Interface mutations in a nanobody designed against FlaF

The binder covers a largely helical face of FlaF, a flagellar biosynthesis regulator from Rhodobacterales. This surface has a hydrophobic middle, bordered by charged and polar side chains and an acidic loop.

Target sequence: MNAQLKARNAYSAASATVSTPKSFEYKVIAHVTQQIIEAAKKGSKGFPALVAAVDKNRKLWRILEADLLSPENELPDSAKENLVYLAEFTRQHTTKIIRKEAGVQPILEINTAILRGLRGGAT

Starting nanobody (VHH) sequence: DVQLQASGGGSVQAGGSLRLSCVASQNISSFSALGWYRQVPGSQRERVALIFSDKPFYAGSVEGRFTISRDNAKNSIYLQMNNLKPEDSAVYYCRASSDRGYWGQGTQVTVSS

Modelled complex:
């Protein structure tokens, strides 16, 4: 619930500020998201690959947080706050996935919302 | 703290090549991301190339012309720049990131017509 609202708000800010189809961030996020999807399709046999993929996603979000919060970044403060929240949610939720206490869907929803914003609403 | 020392900049004519090097003060395999950025005066620093999860990623303007690589034994990150254009002129910075990001000092690349 709260994470979904934060993702929607981050999506709007990312669309307004950073989006192009050639976005460097789009390529990286799409790559990691696809790895999570592919690992999740394998069910229990794919769990080691899923752990690796969600850990990569957690590391990606830390890099995005560090780069987006740098003094050179011109994003609005509210977008930065939402991205910090999403990075922390991702970190905590990844731990739950690794412990087999939760599924991947919230992480996929967050990444997909960001990807849509980075495409700039292209049809 | 991690120190990064960038070198290999210089002046070349359009169509030429340069290879940038960046030596880290500690093991580069400990970082989640290794990258090269560039900045023209008056503009924001932009990402040029990144190694993340052992895969390289490139800005569209340099794809096919630039190659990022690393040598873990030498604690070094490289940027091979081919078919250089005047718009590639900038100060180039290396970066290594994990929980924190560390910047190298810039090395100037100047491409003349």
């Amino acid at each position: 619930m709260n994470a979904q609202l934060k993702a929607r708000n981050a999506y709007s800010a990312a669309s307004a500020t950073v989006s192009t189809p050639k976005s460097f961030e789009y390529k990286v996020i799409a790559h990691v998201t696809q790895q999570i999807i592919e690992a999740a399709k394998k069910g229990s046999k794919g769990f080691p690959a899923l752990v690796a993929a969600v850990d990569k996603n957690r590391k990606l979000w830390r890099i995005l947080e560090a780069d987006l919060l740098s003094p050179e970044n011109e994003l609005p403060d509210s977008a930065k706050e939402n991205l910090v929240y999403l990075a922390e949610f991702t970190r905590q939720h990844t731990t739950k996935i690794i412990r087999k206490e939760a599924g991947v869907q919230p992480i996929l929803e967050i990444n997909t919302a960001i990807l849509r914003g980075l495409r700039g609403g292209a049809t | 703290d991690v120190q990064l020392q960038a070198s290999g900049g210089g002046s070349v004519q359009a169509g030429g090549s340069l290879r940038l090097s960046c030596v880290a003060s500690q093991n580069i395999s400990s970082f989640s991301a290794l990258g090269w950025y560039r900045q023209v005066p008056g503009s924001q620093r932009e990402r040029v190339a990144l190694i993340f999860s052992d895969k390289p990623f490139y800005a569209g303007s340099v794809e096919g012309r630039f190659t990022i690589s690393r040598d873990n034994a030498k604690n070094s990150i490289y940027l091979q720049m081919n078919n250089l254009k005047p718009e590639d002129s900038a100060v180039y910075y290396c970066r290594a990131s994990s929980d924190r990001g560390y910047w190298g000092q810039g090395t100037q690349v100047t491409v003349s017509s």

Numbering is sequential along each chain and follows no antibody scheme. All structures and effects below are computed, and none has been confirmed by experiment. Every mutation is in the binder, and each mutant is built on and compared with the baseline, the best design up to that point.

S53Q changes a CDR2 serine that lies against target Lys56 and hydrogen-bonds to it. What it produces is essentially unaltered predicted binding, so the starting design remains the baseline. Gln53 still meets Lys56 but loses the hydrogen bond, suggesting that this neutral bond contributes little.

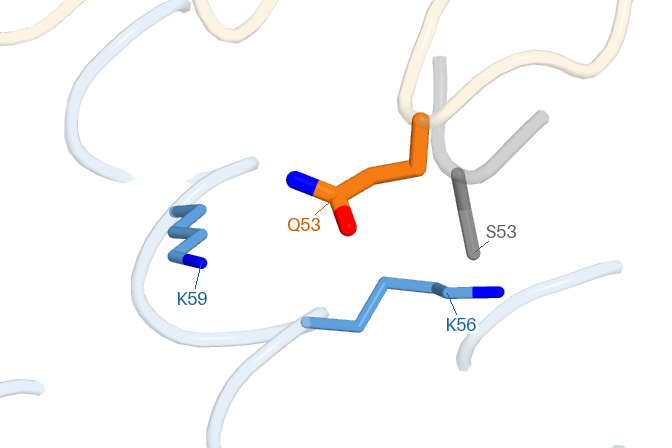
S53Q near target Lys56 and Lys59, with the old side chain gray, the new one orange and target residues blue. The close-ups each come from a single predicted structure, whose polar contacts are dashed; a bond that most other predictions lack is treated as absent in the text.

F57W/R95K alters CDR2 Phe57, which rests against target Phe24, Lys27, Val28 and His31, and CDR3 Arg95, which forms a salt bridge with target Asp67. Versus the baseline, this mutant is predicted to be the stronger binder, and both mutations are carried forward. Trp57 and Lys95 keep the same partners. Elsewhere, binder Phe52 reaches target Val28, Gln44 leaves the target's acidic loop, and Asp99 trades its salt bridge with target Arg62 for a backbone hydrogen bond. The larger indole may cover its patch more fully, but neither mutation is tested alone.

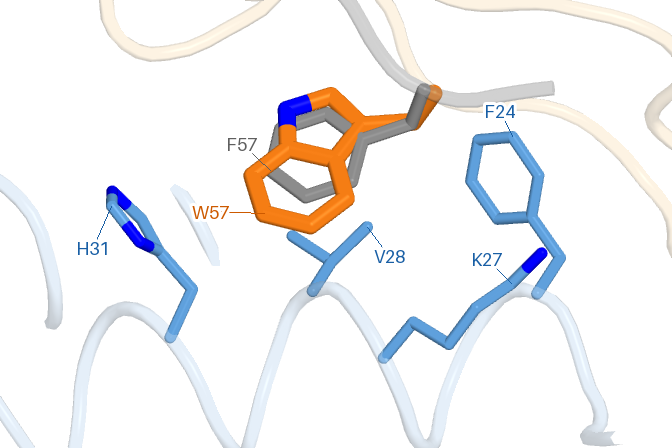
F57W with target Phe24, Lys27, Val28 and His31.

S53D replaces the serine, which now hydrogen-bonds to target His31 as well as Lys56. Introduce it and the result is an improvement in predicted binding, making this the new baseline. Asp53 forms a salt bridge with Lys56 and hydrogen-bonds to target His31 and Gln35. A short carboxylate probably suits this basic, polar site by adding a charge attraction that serine and glutamine lack.

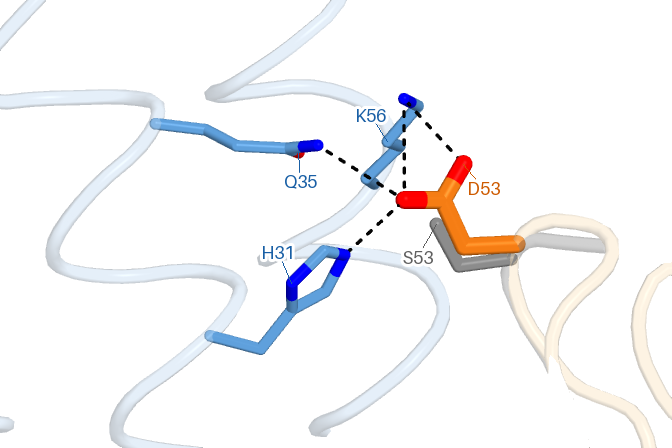
S53D with target His31, Gln35 and Lys56.

D53L/Y58I removes that aspartate and CDR2 Tyr58, which only grazes target Phe24. Swapping in this pair is expected to leave a far weaker binder, and the baseline stands. The mutant cannot be placed reliably on the target. Leucine can form none of the aspartate's polar bonds, a plausible cause, although Ile58 may share responsibility.

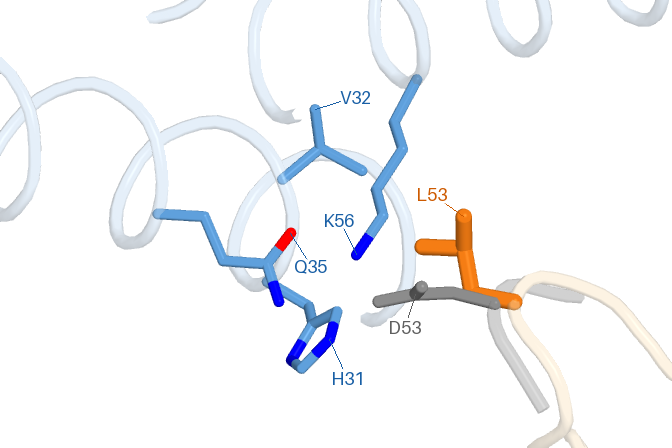
D53L with target His31, Val32, Gln35 and Lys56.

Y58F takes only the hydroxyl from the tyrosine beside target Phe24. Against the baseline, it likely ties on predicted binding and is not adopted. Phe58 hydrogen-bonds to target Lys27 through its backbone, so the hydroxyl appears dispensable.

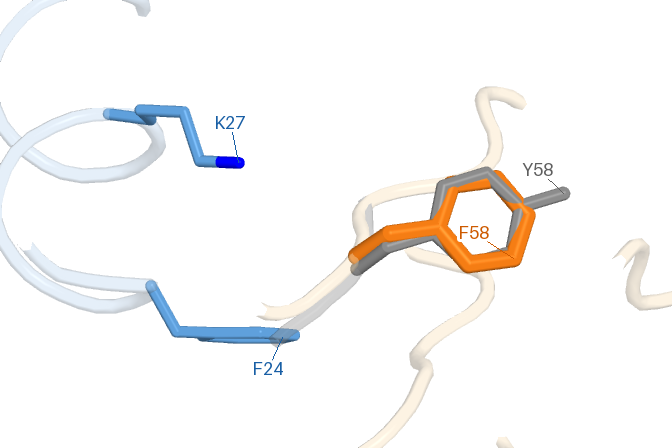
Y58F with target Phe24 and Lys27.

L50Y/F52K changes CDR2 Leu50, which contacts target Phe24, and Phe52, which nestles among target Val28, Val32, Lys56, Leu60 and Ile63. It leaves the binder's modelled hold much looser and is discarded. No dependable bound arrangement emerges. Burying a lysine among mostly hydrophobic groups is probably costly, and Tyr50 may also crowd its site.

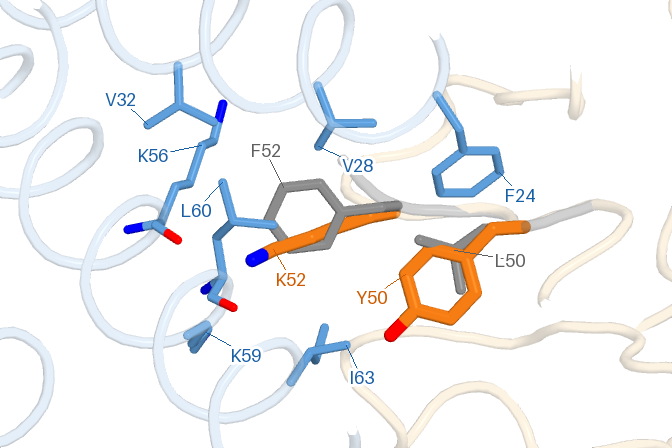
L50Y/F52K, superimposed on the baseline pose, with target Phe24, Val28, Val32, Leu60 and Ile63.

D99E lengthens a CDR3 aspartate that now has only marginal contact with target Arg62. What it produces is about the same predicted binding, and the baseline is retained. Glu99 forms a salt bridge with Arg62, while binder Tyr37 and Arg47 settle against target Asp67. The bridge may add little because water competes for charges at the edge of an interface.

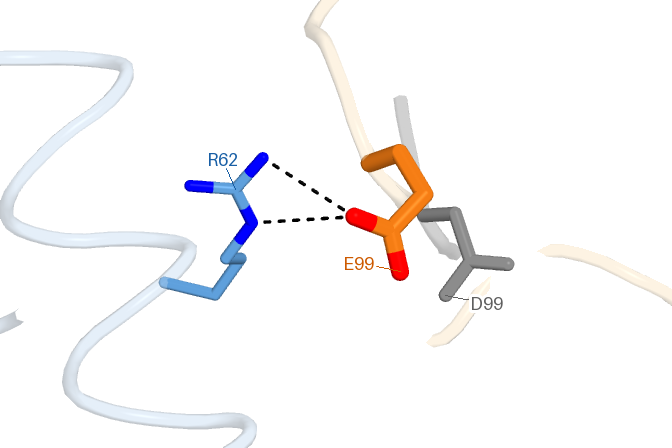
D99E with target Arg62.

A59F/K95T/D99A alters CDR2 Ala59, which skims target Phe24, along with Lys95, paired with target Asp67, and Asp99, close to target Arg62. Versus the baseline, this mutant is predicted to be by far the weaker binder and is dropped. Its position on the target is uncertain. Threonine cannot sustain the Asp67 salt bridge and Phe59 may be too bulky, but the effects cannot be separated.

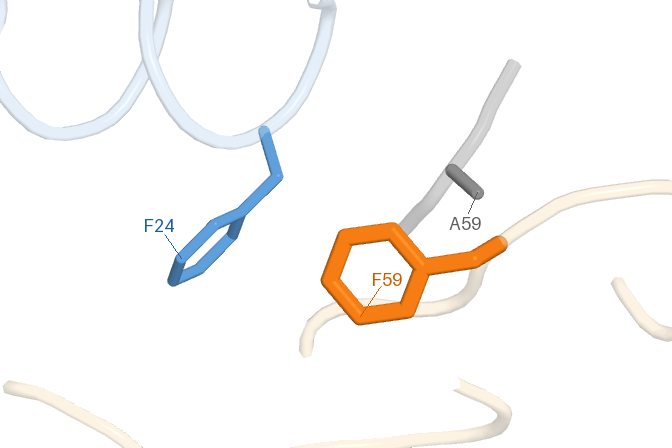
A59F with target Phe24.

L50K/F52I/A59V changes the binder's leucine and alanine near target Phe24 and its phenylalanine in the hydrophobic middle. Introduce these and what follows is a steep decline in predicted binding, so none is kept. The complex is not convincingly modelled. Lys50 would bring a charge up to an aromatic ring, and Ile52 may fill its site less well than phenylalanine.

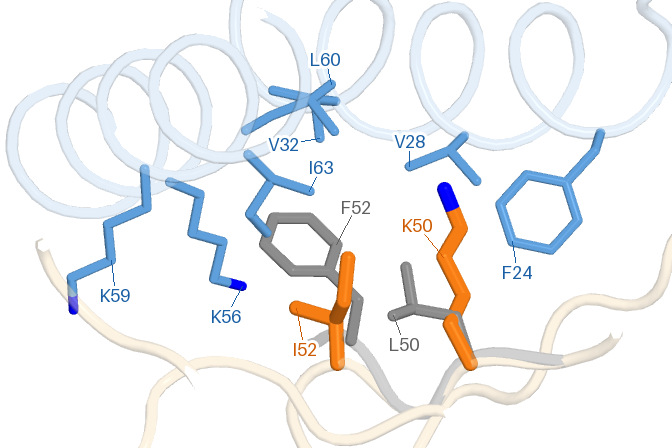
L50K/F52I, overlaid on the baseline pose, with target Phe24, Val28, Val32, Leu60 and Ile63.

F52W enlarges the ring that sits among target Val28, Val32, Lys56, Leu60 and Ile63. Swapping it in is expected to leave a weaker binder, and Phe52 stays. Trp52 gains target His31 but loses Ile63. The site seems shaped for a phenyl ring, with the larger indole forced to sit differently.

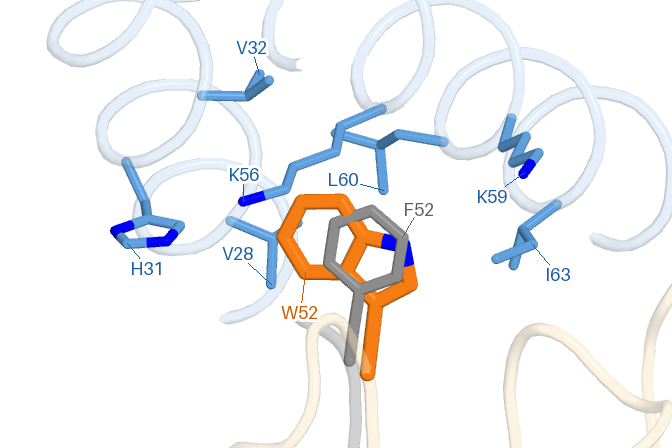
F52W with target Val28, His31, Val32, Lys56, Leu60 and Ile63.

A33S/D53S/W57Y changes CDR1 Ala33, which contacts target Ile63, together with Asp53 at target Lys56 and Trp57 on the Phe24 patch. Against the baseline, it loses heavily on predicted binding and is set aside. No trustworthy placement is found. Ser53 gives up the salt bridge, but earlier designs dock with serine there, so the added hydroxyls or smaller ring at positions 33 and 57 probably contribute.

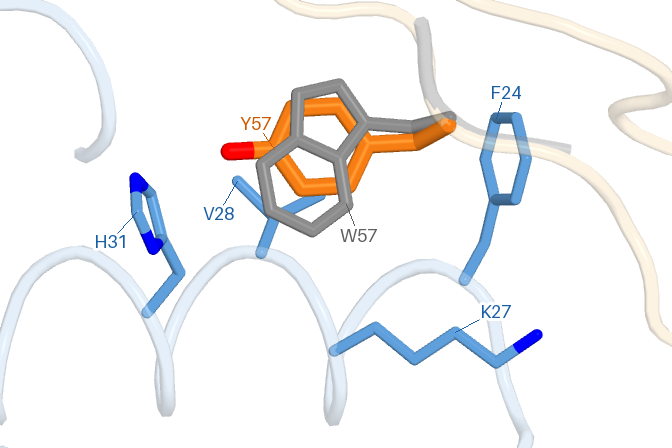
W57Y with target Phe24, Lys27, Val28 and His31.

D53G deletes the side chain that bonds to target His31, Gln35 and Lys56. It leaves the binder's computed hold looser, and Asp53 is retained. Gly53 only brushes Lys56 and the polar bonds disappear, which supports the inference that the carboxylate is useful here.

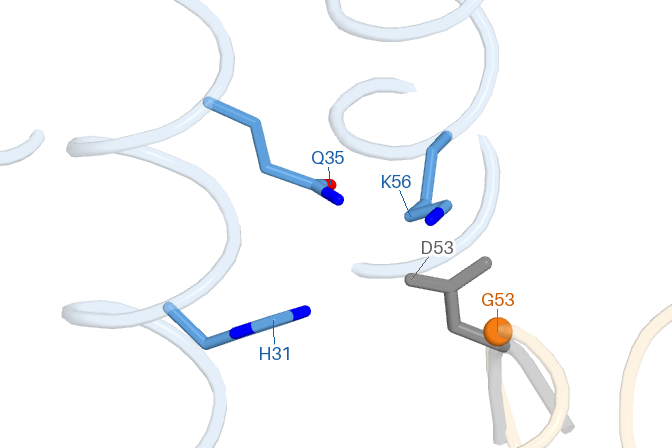
D53G with target His31, Gln35 and Lys56.

D53L/W57Y replaces the same aspartate and the tryptophan lying over target Phe24, Lys27, Val28 and His31. What it produces is much weaker predicted binding, and the baseline is unchanged. The binder finds no well-defined position. Each mutation also occurs in another mutant that fares this way, so either could be responsible.

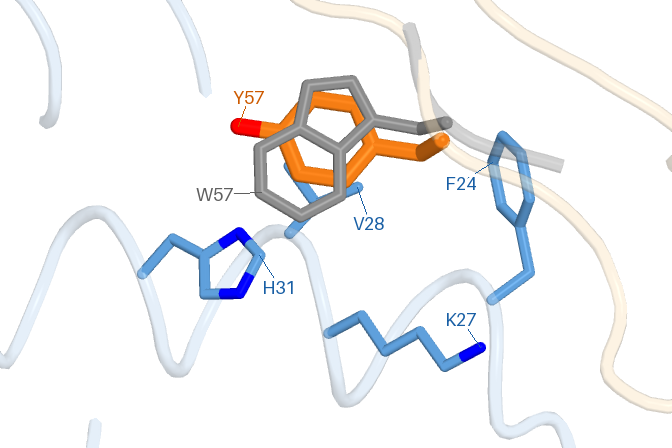
W57Y, from the D53L/W57Y mutant, with target Phe24, Lys27, Val28 and His31.

F52R/W57V/Y58W changes the binder's rings on either side of target Val28, plus the tyrosine at the margin of target Phe24. Versus the baseline, this mutant is predicted to be a much weaker binder and is not pursued. Its docking is unresolved. Arginine would put a charge in the hydrophobic site and valine would cover far less than tryptophan, which together could undo the core of the interface.

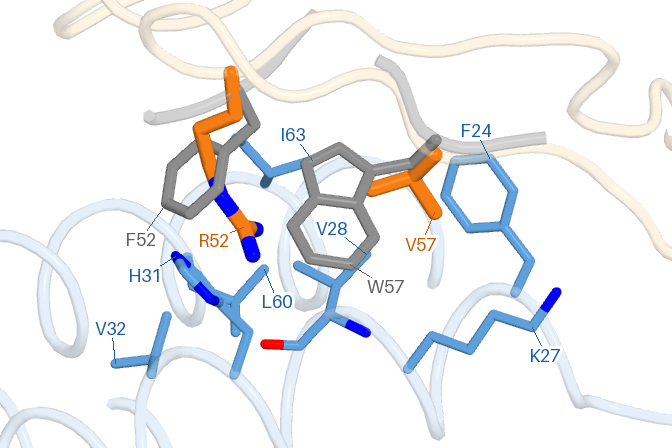
F52R/W57V, superimposed on the baseline pose, with target Phe24, Lys27, Val28, His31, Leu60 and Ile63.

A33W/Y58L/S97R alters Ala33, against target Ile63, Tyr58, near target Phe24, and CDR3 Ser97, which just reaches Ile63. Introduce these and the result is a decline in predicted binding, so the baseline holds. Trp33 contacts target Leu60 and Ile63, Leu58 stays peripheral, and Arg97 skims target Arg62, Ile63 and Ala66. The contacts do not clearly explain the loss, though repulsion between the arginines is possible.

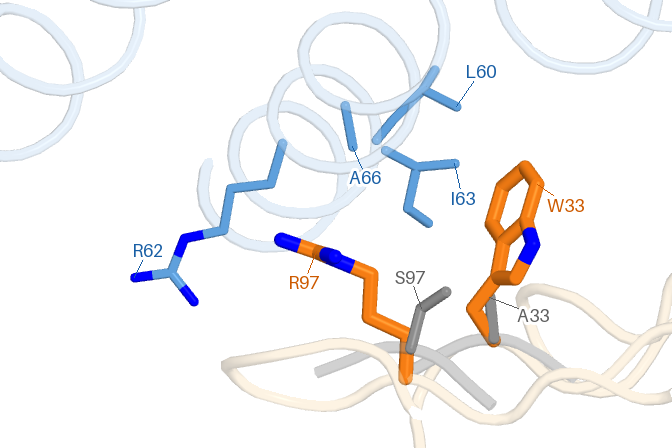
A33W/S97R with target Leu60, Arg62, Ile63 and Ala66.

S32W/Y58F/D99E changes CDR1 Ser32, which lies against target Lys59, and the residues that lightly contact target Phe24 and Arg62. Swapping in this set is expected to leave a far stronger binder, and it becomes the baseline. Trp32 spreads across target Lys59, Arg62 and Ile63, Phe58 makes its backbone bond to target Lys27, and Glu99 forms salt bridges with target Arg58 and Arg62. Because Y58F and D99E are each neutral alone, Trp32 is the likely source of the gain, perhaps in cooperation with Glu99, though it is not tested singly. An indole is well suited to lying along the hydrocarbon stems of lysine and arginine.

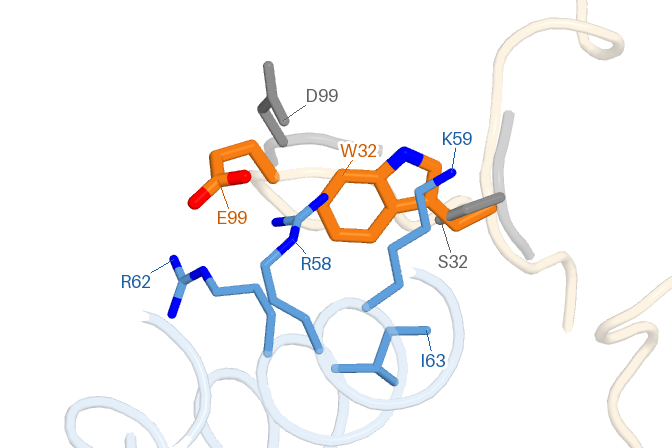
S32W/D99E with target Arg58, Lys59, Arg62 and Ile63.

F58M replaces the phenylalanine whose backbone hydrogen-bonds to target Lys27. Against the baseline, it likely ties on predicted binding and is not adopted. Met58 keeps the bond, consistent with a contact that depends little on the side chain.

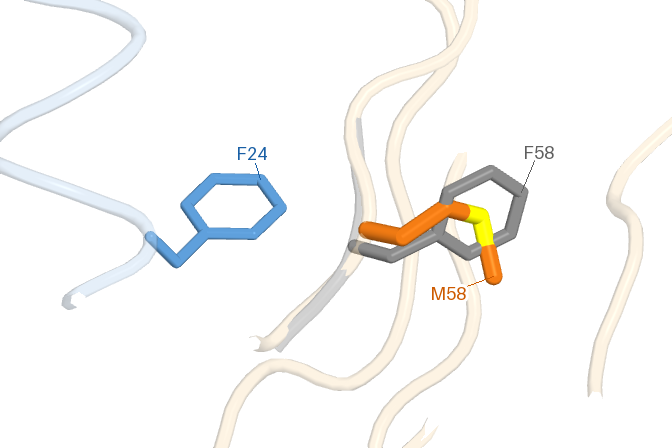
F58M with target Phe24.

The best design overall carries S32W/S53D/F57W/Y58F/R95K/D99E. It is predicted to bind far better than the starting design, and its interface is modelled with confidence.

Final sequence: DVQLQASGGGSVQAGGSLRLSCVASQNISSFWALGWYRQVPGSQRERVALIFDDKPWFAGSVEGRFTISRDNAKNSIYLQMNNLKPEDSAVYYCKASSERGYWGQGTQVTVSS

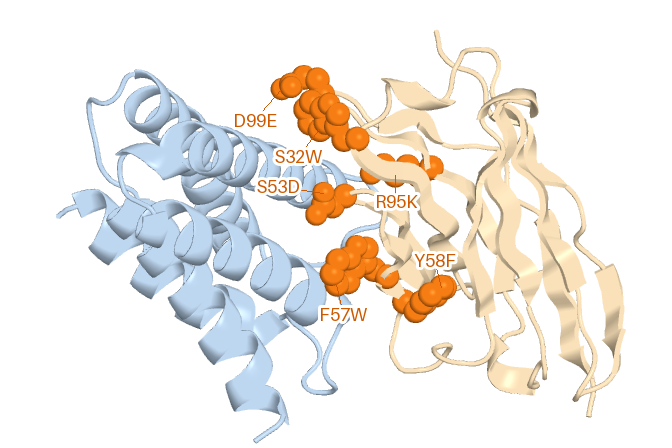
The final complex, with the target pale blue, the binder pale orange and side chains that differ from the start as orange spheres.

The predictions favor a hydrophobic core in which binder Phe52 meets target Val28, Leu60 and Ile63, Leu50 meets Phe24, and Trp57 covers Phe24, Lys27, Val28 and His31. Trp32 extends this cover to target Lys59 and Arg62. Around the core they favor complementary charges: binder Asp53 for target Lys56, with hydrogen bonds to His31 and Gln35, and Glu99, alongside Trp32, for target Arg58 and Arg62. Binder Lys95 and framework Arg47 pair with target Asp67, while framework Arg45 and Glu63 pair with target Glu72 and Lys27, respectively. Position 58 accepts tyrosine, phenylalanine or methionine.

The predictions argue against tryptophan at binder position 52 and against removing the carboxylate at 53. On the less direct evidence of combined mutations, they also disfavor positive charge at 50 or 52, smaller side chains at 57, and loss of the basic residue at 95.